Designing a minibinder against a Bacillaceae ferredoxin subunit

The target is the nitrite reductase/ring-hydroxylating ferredoxin subunit from Bacillaceae.

Target sequence: MAFCIGELSHIPAGKALITEINGTSIGIFFEDGEVYAVRNVCPHKLAPICEGAVCGTMLPSKPSQFEFGLEGKVLRCPWHGWEFSLETGEALFGISNRKVKTYPVEVKDGMIYVEMG

Starting binder: GHERNRAMLKKLLKRLASLPGPLITEEQLRAVYEEVAAEFGEAAVLPYIEALMSHLNKGELSFTMAAWVLTQTAKERGFPLENFEEIEKFIEEQ

Modelled complex:
Amino acid sequence: MAFCIGELSHIPAGKALITEINGTSIGIFFEDGEVYAVRNVCPHKLAPICEGAVCGTMLPSKPSQFEFGLEGKVLRCPWHGWEFSLETGEALFGISNRKVKTYPVEVKDGMIYVEMG
Amino acid sequence: GHERNRAMLKKLLKRLASLPGPLITEEQLRAVYEEVAAEFGEAAVLPYIEALMSHLNKGELSFTMAAWVLTQTAKERGFPLENFEEIEKFIEEQ
Repeated sequence: MAFCIGELSHIPAGKALITEINGTSIGIFFEDGEVYAVRNVCPHKLAPICEGAVCGTMLPSKPSQFEFGLEGKVLRCPWHGWEFSLETGEALFGISNRKVKTYPVEVKDGMIYVEMG
Repeated sequence: GHERNRAMLKKLLKRLASLPGPLITEEQLRAVYEEVAAEFGEAAVLPYIEALMSHLNKGELSFTMAAWVLTQTAKERGFPLENFEEIEKFIEEQ
């Protein structure tokens, strides 16, 4: 079922618009022209992950040869720094099978619609 | 042997996972090193702390990268961790 959240222009620059849909806390992100909807619960310790940073991260490579990448594609939990893909909800680099729940989202006529169920 | 190194790695992961803040700082790593080395000996812990220090970005690293680094270092040293789901259970145990 699609829920109208509001105007795209209301998403704060550099952080989530946090809203509640049917008792579920959801963060809406607008990064590099893409909109994402993420459940505001970190699978580690139930932190409000959507209050965390949208950032990049160090990429896996040989020790001491790490490169920084994925800028704008990483959601980092504010409590203990677990990192997840903003696009897929998956924990980075396979360090966990736990995922942040994401939802299909689209923008139509400047309005945000989130699909839940 | 393997049991002692596995216990040491479990302790490292638990301590790193419990650190407050979104990023682990160099100061926090030094404190964790001192604590774990006091229990397991400096020689056992040093390779892992050196690997973590070498992955700092502007004096910081995420827990995600720290966990990955520890896993890779353990594998290189002949103590592979089988999967992160098992490691997550170690972190959650009291």

Every structure and binding outcome here comes from prediction rather than measurement.

Problem: Characterise the binding outcome of Thr64Ser in the starting binder.

Solution: Predicted binding is essentially unchanged. In the binder's fourth helix, serine keeps threonine's hydrogen bond to the backbone of target Glu83 and still touches Phe93, but loses target Leu92 and Ile95. Threonine's extra methyl group seems to matter little here. The starting binder remains the working design.

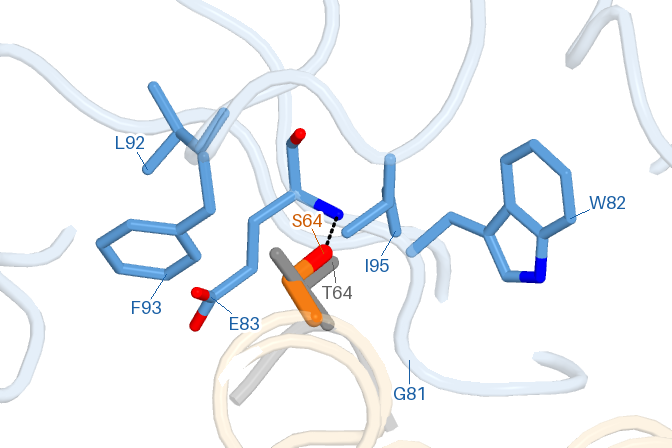
Thr64Ser near target Glu83, Leu92, Phe93 and Ile95, with the old side chain gray, the new one orange and target residues blue. Throughout, dashed lines are the polar contacts of just the one model drawn; only those that persist from model to model count as bonds in the text.

Problem: Is the Trp68Arg variant a gain or a loss for binding, in your view?

Solution: A predicted gain. Tryptophan, in the fourth helix, rests against target Pro60 and Phe93. Arginine keeps both and reaches target Met58, hydrogen-bonding to its backbone. Its long stem and polar tip plausibly suit a greasy patch with exposed backbone. The pose also shifts: binder Glu60 gains a salt bridge to target Arg76, while binder Met65 leaves target Met58 and Phe93. The benefit may therefore be spread out. Arg68 joins the working design.

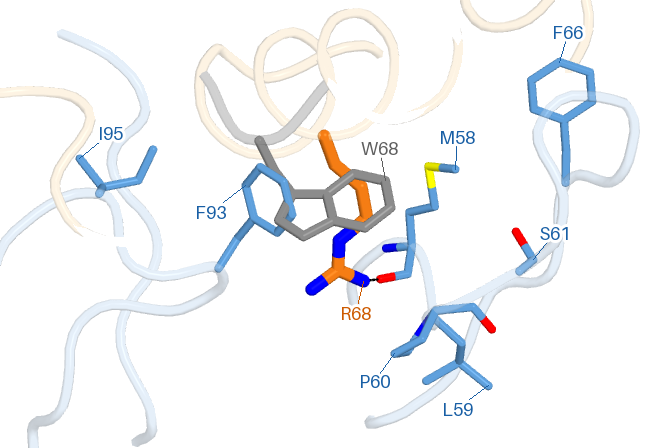
Trp68Arg beside target Met58, Pro60 and Phe93.

Problem: Should Pro22Glu go into the affinity-maturation round?

Solution: No; it is predicted to undermine binding. In this binder loop, glutamate keeps proline's contacts with target Arg76 and Pro78, adding a salt bridge to the former and a backbone hydrogen bond to the latter. These contacts do not explain the loss; perhaps the loop needs proline's rigidity.

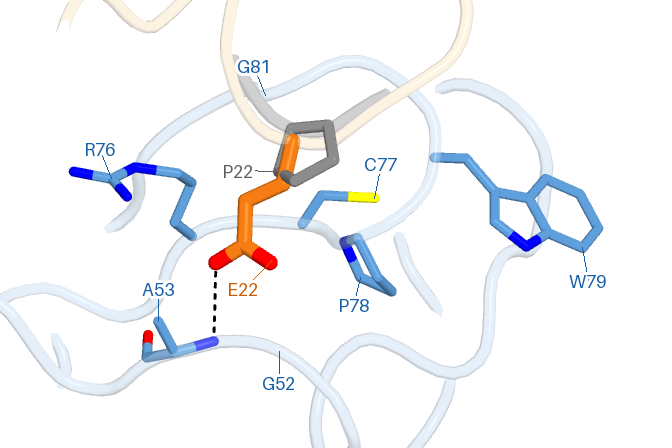
Pro22Glu with target Arg76, Pro78 and Trp79.

Problem: Weaker or stronger: the binder with Gly21Leu and Leu23Tyr?

Solution: Far weaker, by prediction. In the working design's loop, Gly21 makes a backbone hydrogen bond with target Trp79, and Leu23 leans on target Arg76. With both replacements, the binder cannot be placed reliably. Larger side chains may crowd or reshape the loop, but neither can be blamed alone.

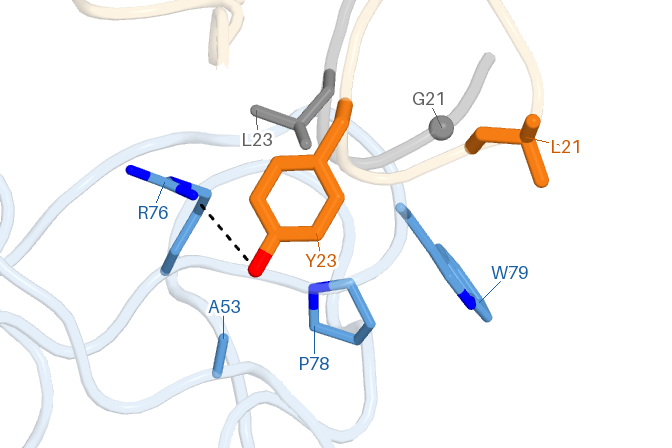
Gly21Leu and Leu23Tyr near target Arg76, Pro78 and Trp79.

Problem: Do Ser62Thr and Glu85Leu together strengthen or weaken the complex with the target?

Solution: They greatly weaken the modelled complex. Both lie in binder loops, where Ser62 touches target Arg76 and hydrogen-bonds to Glu83, while Glu85 only grazes target Gly94 and Ile95. The variant has no dependable binding position. Threonine's branch might fit poorly, or leucine might disturb its loop; this trial cannot distinguish the two.

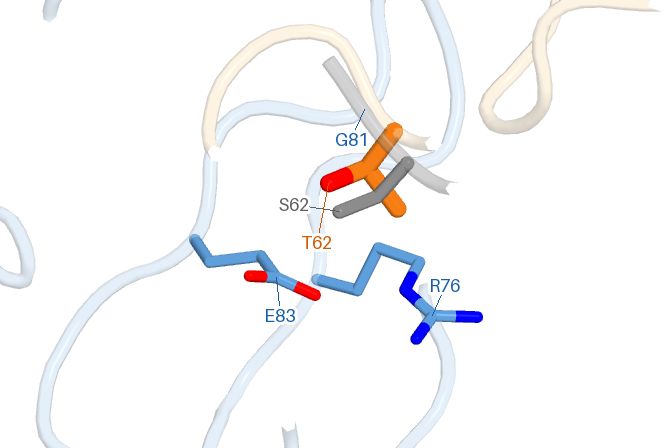
Ser62Thr beside target Arg76, Gly81 and Glu83.

Problem: Characterise the binding outcome of Met65Ile with Glu86Leu.

Solution: Improved binding is predicted. In the fourth helix, isoleucine trades methionine's contacts with target Thr57 and Phe68 for target Met58. In the binder's loop, leucine gives up glutamate's hydrogen bonds with target Gly94 and Asn97 and lies against Gly94, Ser96 and Asn97. Closer nonpolar packing may outweigh the lost bonds, though the credit belongs to the pair. Both enter the working design.

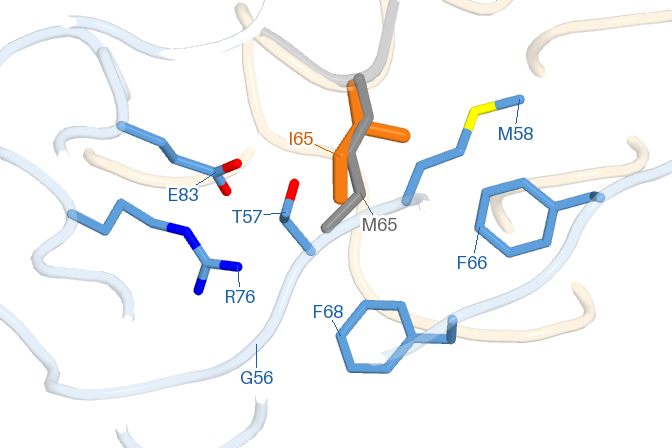
Met65Ile near target Thr57, Met58 and Phe68.

Problem: Would you kindly tell me whether Ile87Glu is a gain or a loss?

Solution: A large predicted loss. Isoleucine, in the fifth helix, covers target Ile95 and makes a backbone hydrogen bond with Gly94. Glutamate holds no lasting contact, and binder Thr64 also loses target Ile95. A charged group is probably a poor partner for that hydrophobic side chain, and new contacts from the binder's third helix do not compensate.

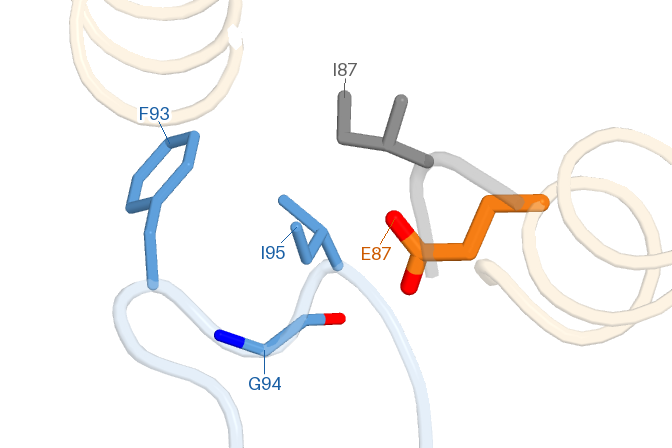
Ile87Glu with target Phe93, Gly94 and Ile95.

Problem: Should Pro22Ser and Phe63Leu go into the affinity-maturation round?

Solution: No; predicted binding falls sharply. Binder Pro22 meets target Arg76 and Pro78, while Phe63, in the fourth helix, nestles against target Trp82 and Ile95. The variant finds no convincing arrangement on the target. A looser loop, a missing aromatic ring or both could be responsible.

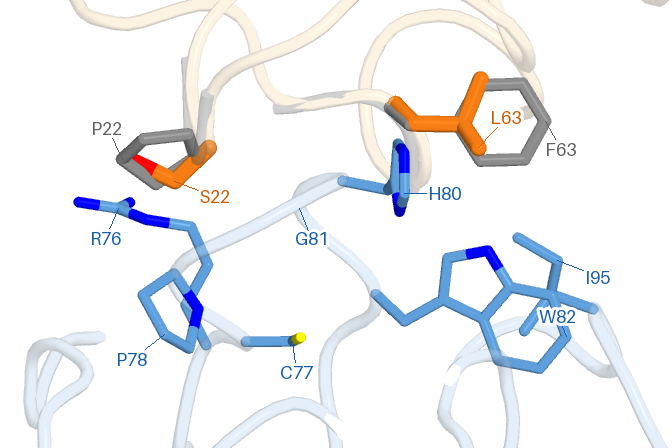
Pro22Ser and Phe63Leu among target Arg76, Pro78, Trp82 and Ile95.

Problem: Weaker or stronger: the binder with Arg68Leu and Glu88Asp?

Solution: Much weaker in the prediction. Leucine keeps target Phe93 and finds Phe66, but loses arginine's contacts with Met58 and Pro60. In the fifth helix, aspartate preserves glutamate's hydrogen bond to target Ser96 and salt bridge to Arg98, but loses the backbone bond with Ile95. Both side chains are shorter, so reach may matter at either site.

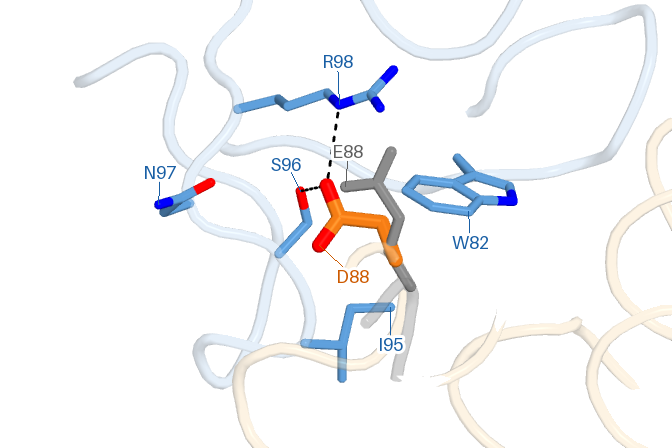
Glu88Asp near target Trp82, Ile95, Ser96 and Arg98.

Problem: Does His55Met strengthen or weaken the complex with the target?

Solution: It strengthens the modelled complex greatly. Histidine, in the third helix, by now only brushes target Phe66. Methionine settles against both Phe66 and Phe68 of the target, and its flexible, nonpolar side chain probably suits these aromatic rings better. Binder Phe63 also gains a backbone hydrogen bond with target Gly81. Met55 is carried into the working design.

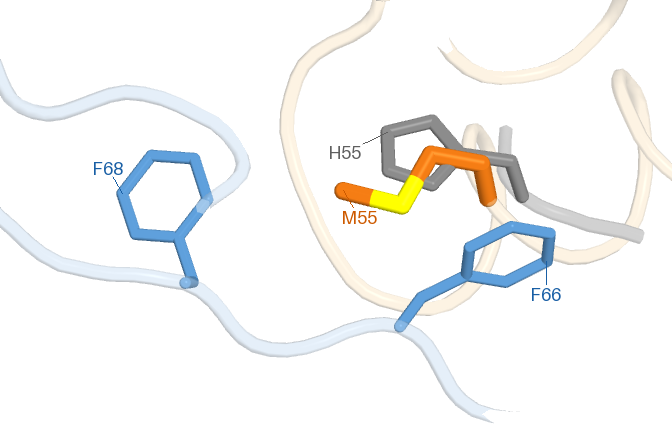
His55Met beside target Phe66 and Phe68.

Problem: Characterise the binding outcome of Ala51Gly.

Solution: Impaired binding is predicted. Neither residue keeps contact with the target, whose Gly81 merely switches hydrogen-bond partners from binder Phe63 to Thr64. The contacts offer little explanation, but glycine may loosen the third helix, which carries Met55.

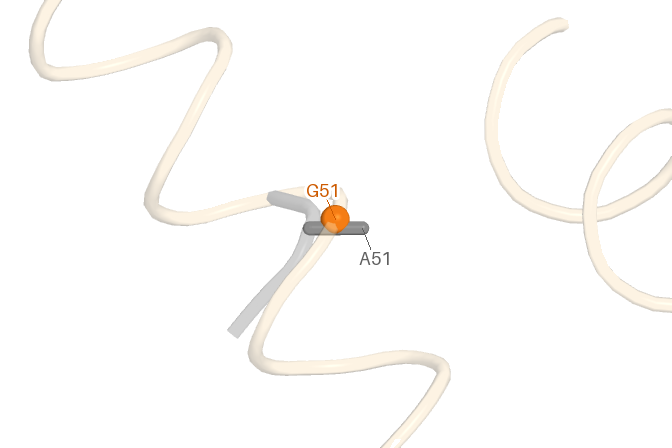
Ala51Gly, with no target residue close enough to be drawn.

Problem: Would you call the Ile65Arg variant a gain or a loss for binding?

Solution: A predicted loss. Arginine abandons isoleucine's contact with target Met58 for a hydrogen bond to the Gly56 backbone and a salt bridge with Glu83. It also brings positive charge close to target Arg76, and binder Ser62 and Phe63 lose contacts. Repulsion and lost packing probably outweigh the new bonds.

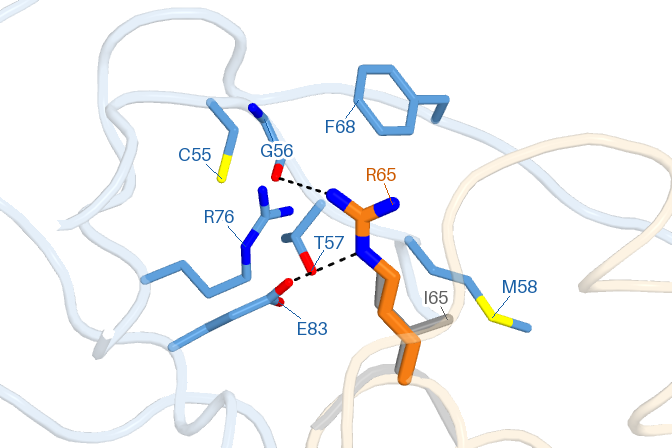
Ile65Arg among target Gly56, Met58, Arg76 and Glu83.

Problem: Should Ile87Leu and Glu88Gln go into the affinity-maturation round?

Solution: No; they are expected to undermine binding. Leucine fails to keep isoleucine's hold on target Gly94 and Ile95. Glutamine contacts those residues instead, giving up glutamate's bonds to target Ser96 and Arg98. Shape at the first position or charge at the second may be what is missed.

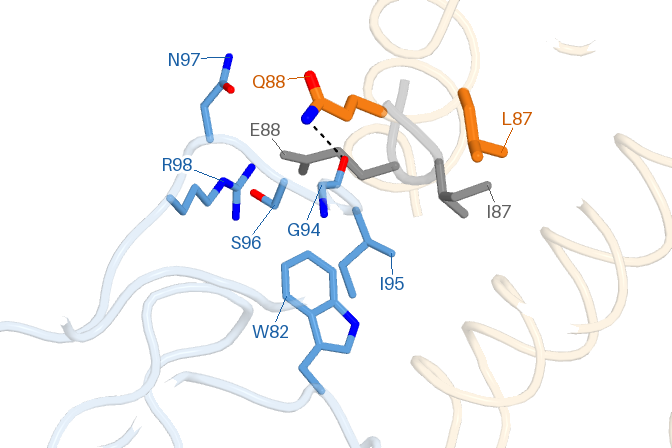
Ile87Leu and Glu88Gln near target Gly94, Ile95, Ser96 and Arg98.

Problem: Weaker or stronger: the binder with Ile87Glu, now that Met55 is present?

Solution: Again far weaker, by prediction. Glutamate scarcely reaches target Ile95 and loses the backbone bond with Gly94, while neighbouring binder Leu86 lets go of target Gly94, Ser96 and Asn97. Isoleucine appears to anchor this whole stretch.

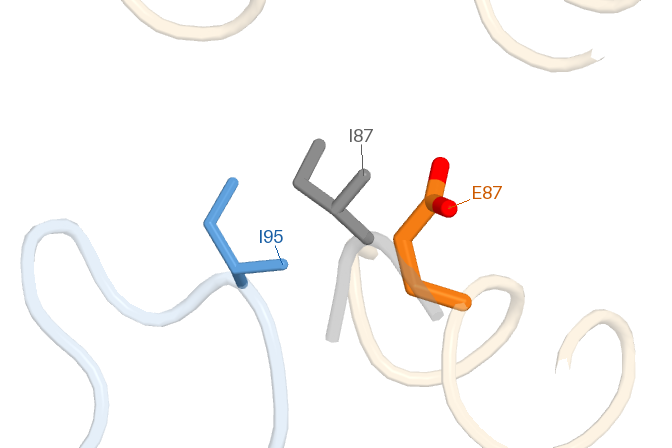
Ile87Glu near target Ile95, with the old binder laid onto the new pose.

Problem: Do Ala17Ser and Val69Thr together strengthen or weaken the complex?

Solution: They weaken the modelled complex severely. In the first helix, alanine and serine both only skim the target near His80. In the fourth, valine sits against target Met58 and Phe66, whereas threonine only grazes Met58. A hydroxyl group in this greasy patch is a plausible cause, although the replacements are not tried separately.

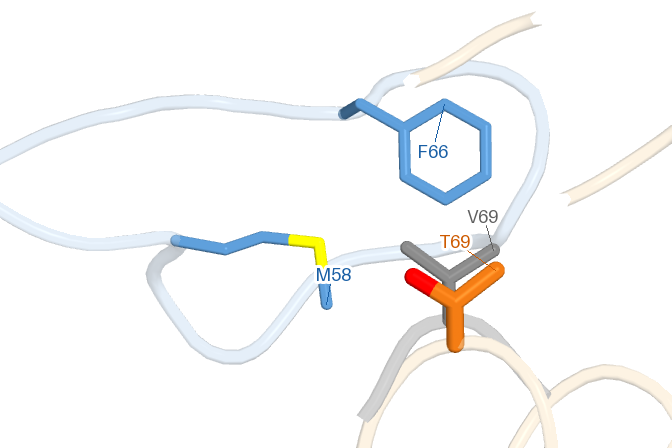
Val69Thr beside target Met58 and Phe66.

Problem: Characterise the binding outcome of Glu76Ser.

Solution: Predicted binding is about the same. In the fourth helix, glutamate touches target Pro63 and Ser64 and hydrogen-bonds to the latter's backbone; serine keeps only Pro63. Binder Phe63 also loses target Gly81 and Trp82, so these contacts seem individually dispensable. The working design keeps Glu76.

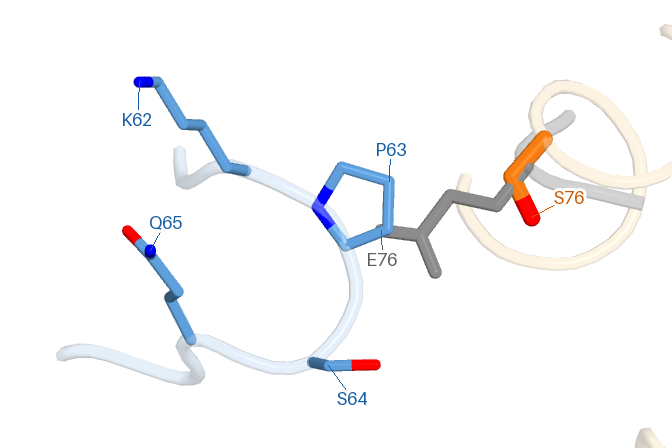
Glu76Ser with target Pro63 and Ser64.

Problem: Is Ser18Asn a gain or a loss for binding, in your view?

Solution: Seemingly neither; the prediction is a wash. Both small polar residues, in the first helix, make only glancing contact with target His80, so little is at stake. Ser18 stays.

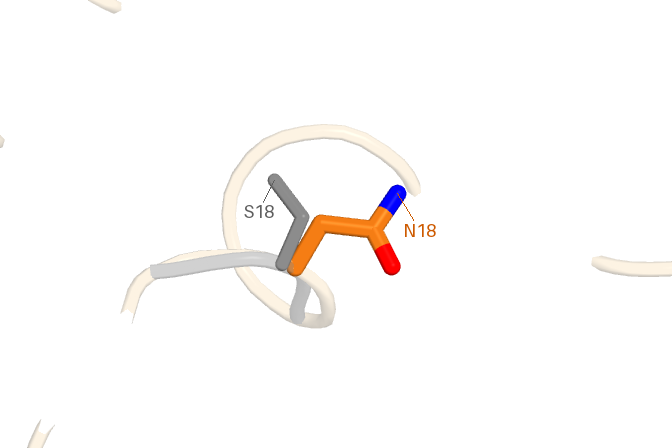
Ser18Asn, with no target residue close enough to be drawn.

Problem: Should Gln72Met go into the affinity-maturation round?

Solution: It is optional; predicted binding seems unaffected. Glutamine, in the fourth helix, lightly touches the target loop running from Met58 to Phe66. Methionine makes firmer contact with target Met58 and Ser61, to no evident benefit, and is not carried forward.

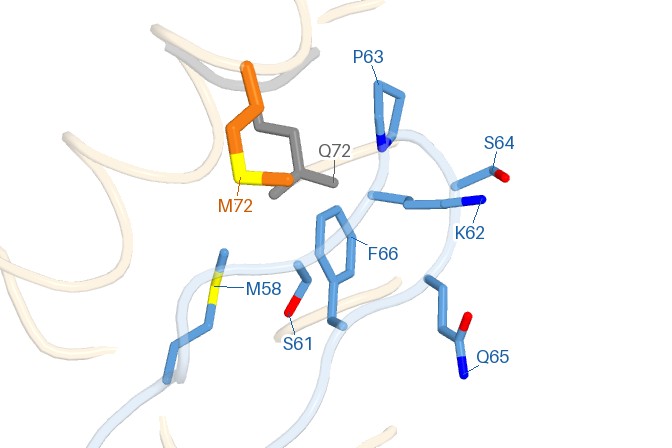
Gln72Met near target Met58, Ser61 and Phe66.

Problem: Weaker or stronger: the binder with Lys58Arg and Gln72Glu?

Solution: Neither, according to the prediction. Lysine, in the third helix, hardly meets target Phe66, whereas arginine lies against it and hydrogen-bonds to its backbone. Glutamate replaces glutamine's light contacts with packing on target Pro63. The added contacts bring no net advantage, and the working design stands.

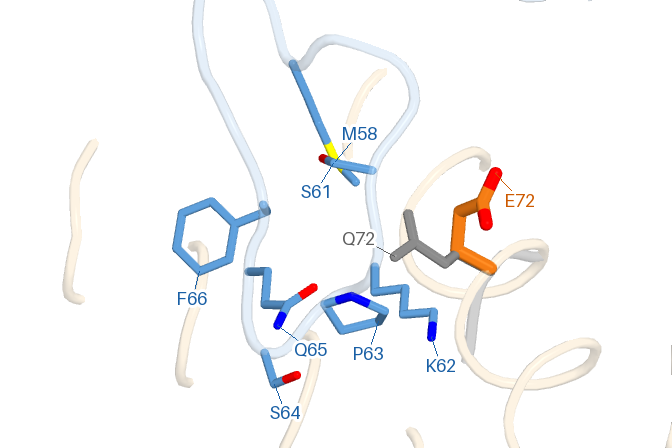
Gln72Glu near target Ser61, Pro63 and Phe66.

The best design overall carries His55Met, Met65Ile, Trp68Arg and Glu86Leu. Its predicted binding is far better than the starting binder's, and its interface is modelled with confidence.

Final binder: GHERNRAMLKKLLKRLASLPGPLITEEQLRAVYEEVAAEFGEAAVLPYIEALMSMLNKGELSFTIAARVLTQTAKERGFPLENFELIEKFIEEQ

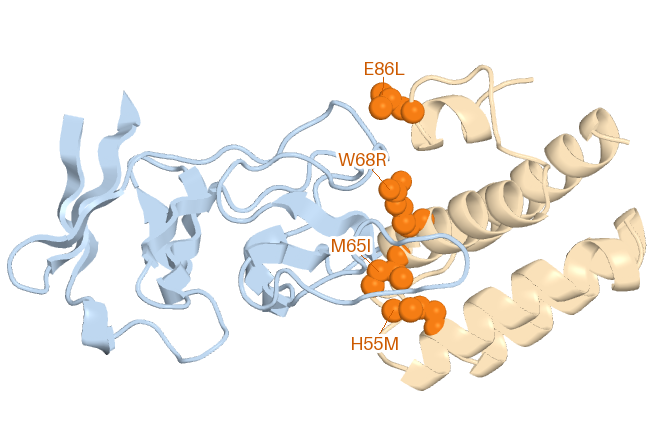
The whole final complex, with the target pale blue, the binder pale orange and side chains that differ from the start as orange spheres.

What does this target want from a binder? The predictions favor nonpolar cover for its Met58, Phe66 and Phe68, supplied by binder Met55, Ile65 and Val69, with the long side chain of Arg68 spanning target Met58 and Phe93. Along the target loop from Gly94 to Arg98, they favor hydrophobic binder Leu86 and Ile87 followed by acidic Glu88, which pairs with target Arg98. Ile87 has the clearest individual support in that stretch.

Around target Arg76 to Glu83, the favored design keeps its Gly21, Pro22 and Leu23 loop, acidic Glu60, small hydroxyl-bearing residues at 62 and 64, and aromatic Phe63, though several of these are tested only in pairs and Glu60 not at all. Binder positions 18, 72 and 76 tolerate the replacements tried.

The predictions argue against charge at binder positions 22, 65 and 87, against glycine at 51 and, less certainly, against a polar group at 69. They favor well-fitted nonpolar packing over salt bridges gained at the cost of packing or loop shape.